Biochemist: The target is the mRNA-degrading endonuclease RelE of the RelBE toxin-antitoxin system, from Pseudonocardiaceae, and the binder is a nanobody.

Target sequence: MTKLNHDASPSAYGVRMSEQAEKGLKQLRPERLADTAMSFIWNDLPSDPTEYGDYGRKLHGALTGKYSAKRKKFRIVYRITSNPDMIEILEIHPR

Starting nanobody: QVQLQESGGGLVQAGGSLRLSCAASGSIERILMMGWYRQAPGKQRELVAHSFSSGSTNYADSVKGRFTISRDNAKNTVYLQMNSLKPEDTAVYYCNAPIYVRGSWAQNYWGQGTQVTVSS

How does it sit?

Structural biologist: Every structure and binding effect here is computed rather than measured. Numbering is sequential along each chain, with no antibody scheme.

In CDR1, R30 forms a salt bridge with target E22, L32 rests on target M38, and M33 touches both M38 and W42. In CDR2, S54 and S56 hydrogen-bond to target D35. In CDR3, P98 and N108 lie against target W42, Y100 engages target E19 and E22, and W105 covers a largely strand-formed patch, where A106 pairs backbone to backbone with target M17.

Biochemist: Each round mutates the best nanobody so far, the parent sequence. What does N108->I do in CDR3?

Structural biologist: It is expected to hurt. Isoleucine keeps the contact with target W42 and adds V15, but binder Y100 loses hydrogen bonds to the backbone of target S18 and E19. The extra hydrophobic contact may come at the cost of unsettling the loop.

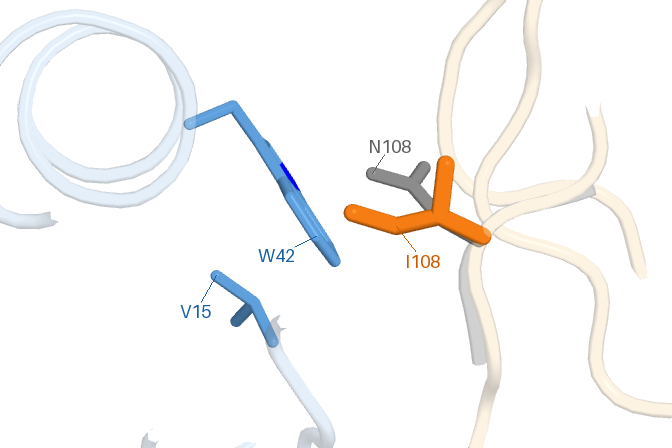
N108->I beside target V15 and W42, with the old side chain gray, the new one orange and target residues blue. Each close-up shows one of several predicted models, with close polar atoms joined by dashes; the text follows the consensus of the predictions, so the two can differ.

Biochemist: And L32->S, in CDR1?

Structural biologist: That comes out behind in the prediction. Leucine lies against target M38, whereas serine only grazes M38 and E22, and binder Y100 loses its hold on target E19. Serine is probably too small and polar to fill the space.

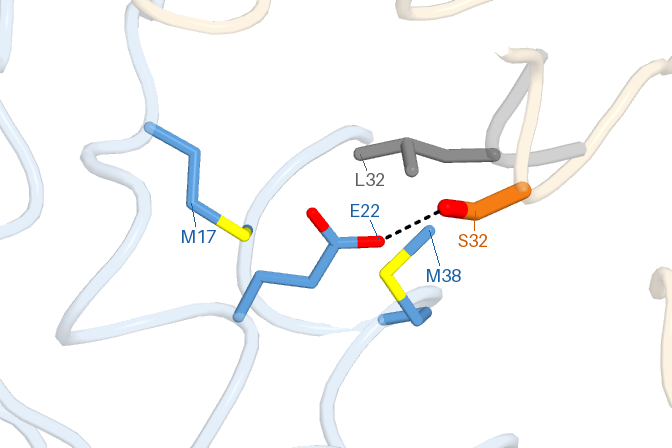
L32->S with target M17, E22 and M38.

Biochemist: What about R30->N, M33->F and N108->L together?

Structural biologist: They fall far behind in the prediction, with no reliable binding arrangement. The mutations remove the arginine paired with target E22 and alter two side chains on target W42, but their effects cannot be separated.

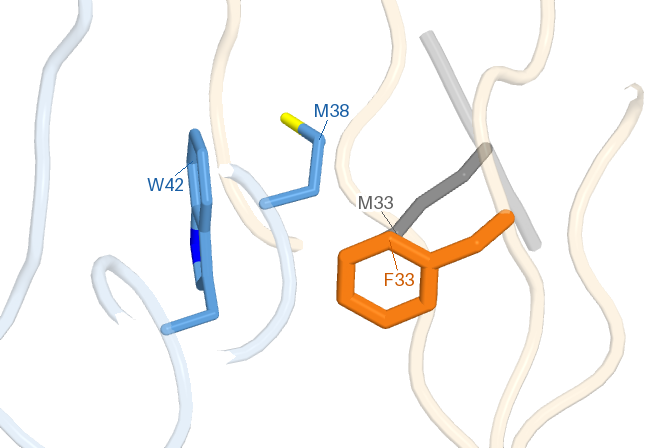
M33->F with target M38 and W42.

Biochemist: How does P98->V fare in CDR3?

Structural biologist: It is expected to help, and joins the parent sequence. Valine sits against target W42 as proline did, and binder Q107 now reaches target R16. Releasing proline's backbone constraint may let the loop settle while keeping a small hydrophobic group on the tryptophan.

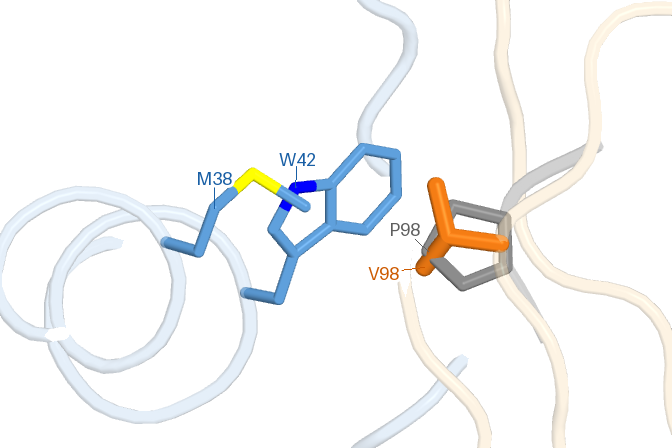
P98->V with target M38 and W42.

Biochemist: Next come L32->F, S54->T and Y100->F.

Structural biologist: Together they are expected to hurt badly. F32 adds target M17 and L25 to the leucine's contacts, E22 and M38, and T54 keeps the hydrogen bond to target D35. But F100, lacking tyrosine's hydroxyl, loses the hydrogen bonds to target S18 and E22, and binder M33 leaves M38. Lost polar contacts or crowding by F32 could be responsible.

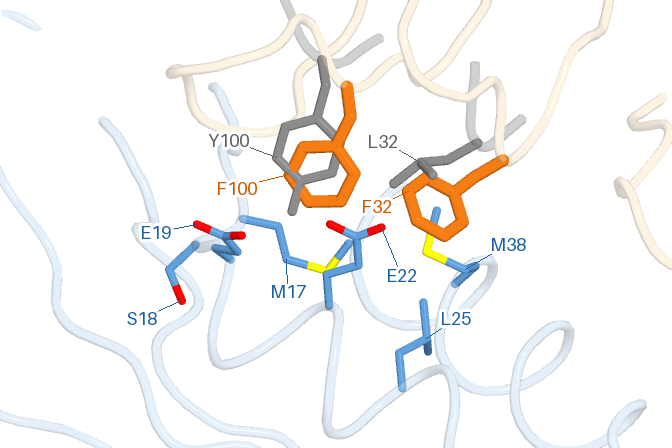
L32->F and Y100->F with target M17, S18, E19, E22, L25 and M38.

Biochemist: What happens with R30->H, V98->M and W105->M?

Structural biologist: This trio comes out far behind in the prediction, and the nanobody cannot be placed with confidence. It changes the partners of target E22, W42 and the strand patch at once, so no single mutation can be blamed.

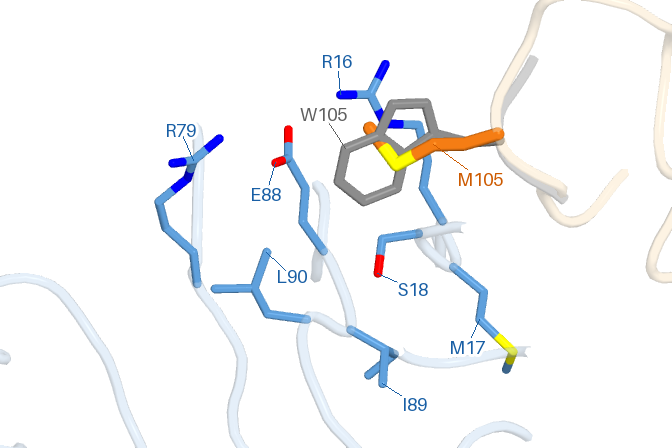
W105->M with target R16, M17, S18, R79, E88, I89 and L90.

Biochemist: And W105->S alone?

Structural biologist: It is expected to hurt severely, again leaving no dependable complex. Tryptophan spans target R16, M17, S18, E88 and L90. Serine cannot cover that area, which suggests the broad ring is an anchor.

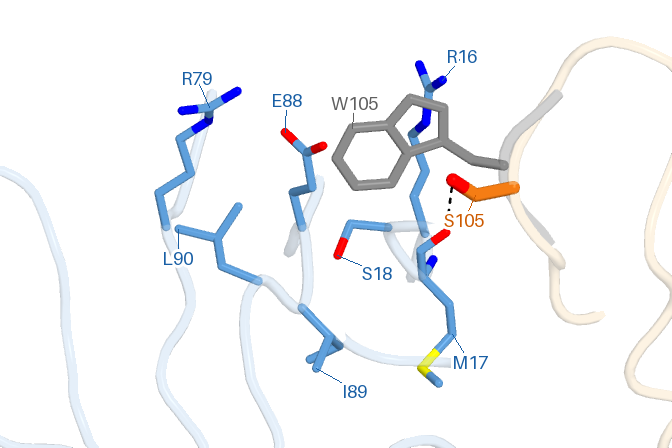
W105->S with target R16, M17, S18, R79, E88, I89 and L90.

Biochemist: What does Y100->W do?

Structural biologist: It comes out about level in the prediction, so the parent sequence stays. Tryptophan lies on target S18 and E19 but gives up tyrosine's hydrogen bonds to S18 and E22. Its larger surface may offset that loss.

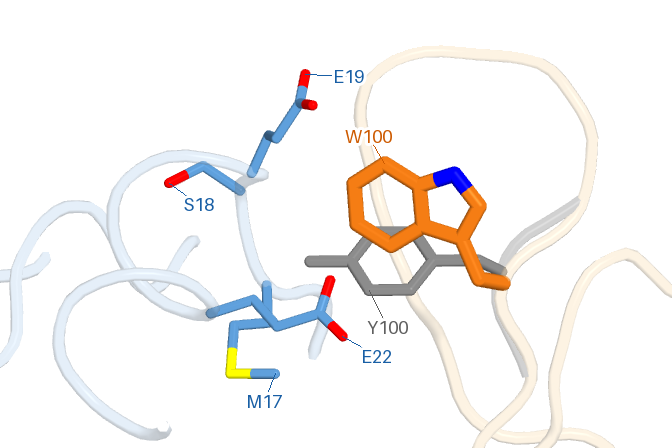
Y100->W with target M17, S18, E19 and E22.

Biochemist: And Y100->R?

Structural biologist: Arginine comes out ahead in the prediction and is carried forward. It replaces tyrosine's packing and hydrogen bonds with salt bridges to target E19 and E22. These glutamates lie about one helical turn apart, forming an acidic patch that plausibly suits a long, positive side chain.

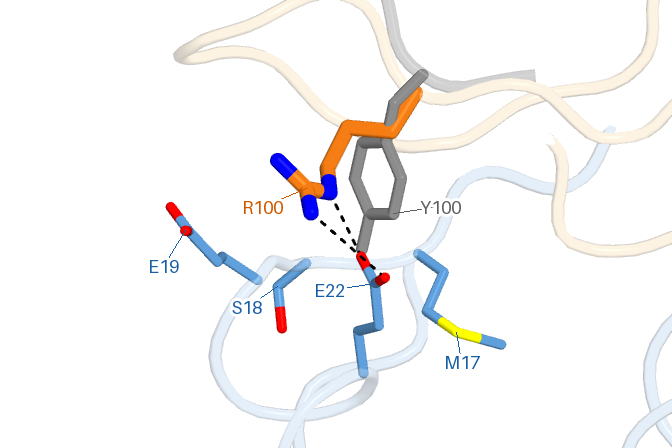
Y100->R with target M17, S18, E19 and E22.

Biochemist: How about N58->Q in CDR2, with R100->H and A106->V?

Structural biologist: The prediction is essentially unchanged, and none is kept. H100 trades the salt bridges for hydrogen bonds and packing with the same glutamates. V106 retains the backbone pairing and adds packing on target M17 and E22, while Q58 only brushes the target and binder W105 loses target L90. Gains and losses may cancel.

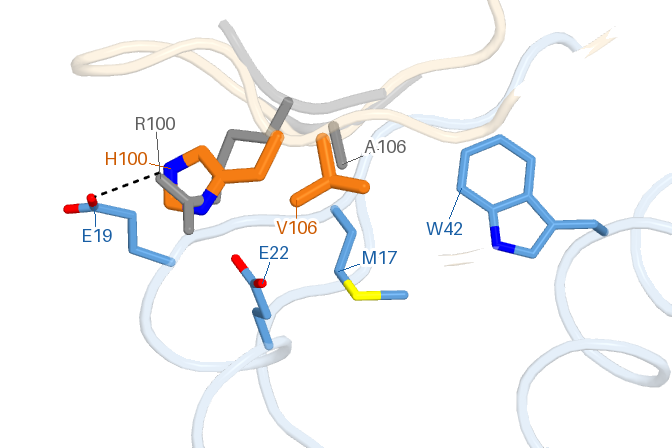
A106->V and R100->H with target M17, E19, E22 and W42.

Biochemist: What about N108->Y?

Structural biologist: That is expected to hurt. Tyrosine stays on target W42 and adds a hydrogen bond to target N43, so the contacts do not explain the setback. As with isoleucine here, touching more of the target brings no predicted benefit.

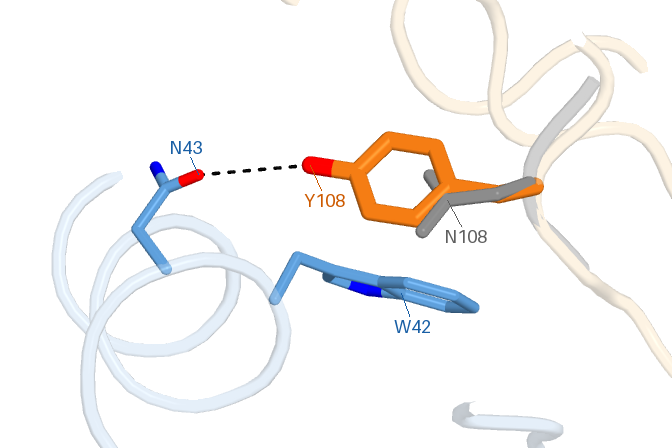
N108->Y with target W42 and N43.

Biochemist: How does L32->I compare with the parent sequence?

Structural biologist: It lands far behind in the prediction. Isoleucine still meets target E22 and M38. Elsewhere, binder S54 loses target E31 and binder R100 gains a hydrogen bond to the backbone of target S18, hardly explaining so large a drop. Perhaps branching next to the backbone fits poorly here.

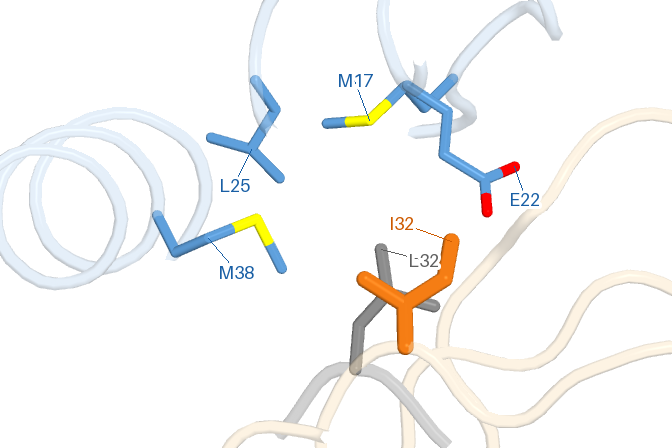
L32->I with target M17, E22, L25 and M38.

Biochemist: Now M33->L, S54->T and S56->G.

Structural biologist: The set is expected to help, and all three enter the parent sequence. L33 keeps target M38 but releases W42. T54 preserves serine's contact with target E31 and hydrogen bond to D35, and adds packing on D35, while G56 gives up its own bond to that residue. Framework L47 gains target N43, and binder V98 loses M38. Threonine's extra methyl may improve the fit, but the credit belongs to the combination.

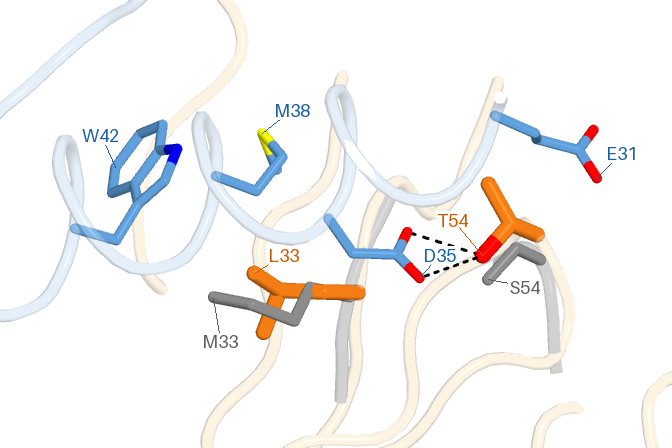
S54->T and M33->L with target E31, D35, M38 and W42.

Biochemist: What does L32->V do?

Structural biologist: It is expected to hurt a great deal. Valine keeps target M38 but loses E22, and the nanobody shifts, pulling L47 off target N43 and costing T54 its packing on target E31 and D35. Leucine's reach and shape seem to help seat the whole binder.

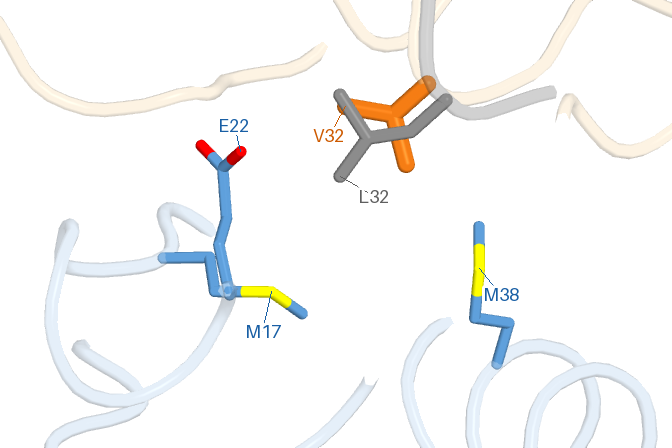
L32->V with target M17, E22 and M38.

Biochemist: And R30->Q, L32->V and A106->T together?

Structural biologist: They come out far behind in the prediction. Q30 swaps the salt bridge with target E22 for a hydrogen bond to K26, V32 loses target M38, and T106 adds a hydrogen bond to E22. The binder shifts, and T54 loses its bond to target D35. Since valine alone is predicted to be very costly, this says little about the other two.

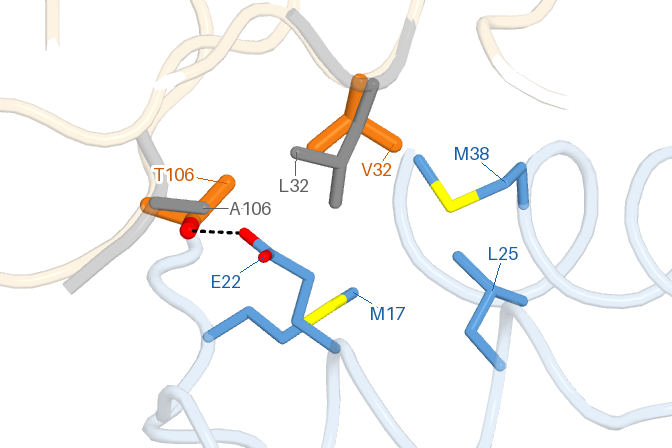
A106->T and L32->V with target M17, E22, L25 and M38.

Biochemist: What about N58->S?

Structural biologist: It is expected to make little difference and is not kept. Asparagine only skims target S39, and serine makes no lasting contact, so this position seems peripheral. Binder L47 also loses target N43, at no evident cost.

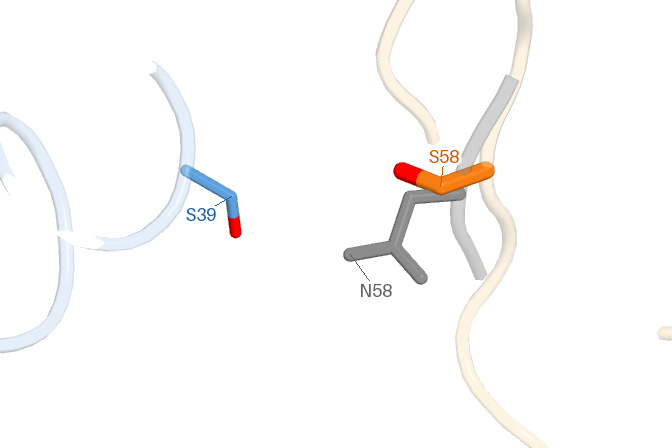
N58->S with target S39.

Biochemist: Which design is best overall?

Structural biologist: The one carrying M33->L, S54->T, S56->G, P98->V and Y100->R. It comes out far ahead of the start in the prediction, with a confidently modelled interface.

Final nanobody: QVQLQESGGGLVQAGGSLRLSCAASGSIERILLMGWYRQAPGKQRELVAHSFSTGGTNYADSVKGRFTISRDNAKNTVYLQMNSLKPEDTAVYYCNAVIRVRGSWAQNYWGQGTQVTVSS

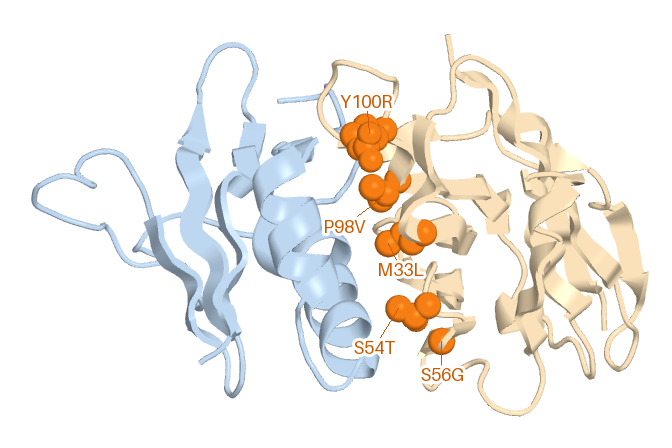
The final complex, with the target pale blue, the binder pale orange and side chains that differ from the start as orange spheres.

Biochemist: So what does this target want from a binder?

Structural biologist: The predictions favor a broad tryptophan at binder position 105 over the strand patch, beside the backbone pairing of A106 with target M17. They favor leucine at 32 against target E22 and M38, and a compact valine at 98 on target W42. The acidic helix suits arginine at 100, which in the final model shares target E22 with binder R30. Around target M38 and D35, L33, T54 and G56 are favored as a set.

They argue against shrinking W105, replacing L32 with serine, isoleucine or valine, and putting isoleucine or tyrosine at 108, where asparagine fares better despite making fewer contacts.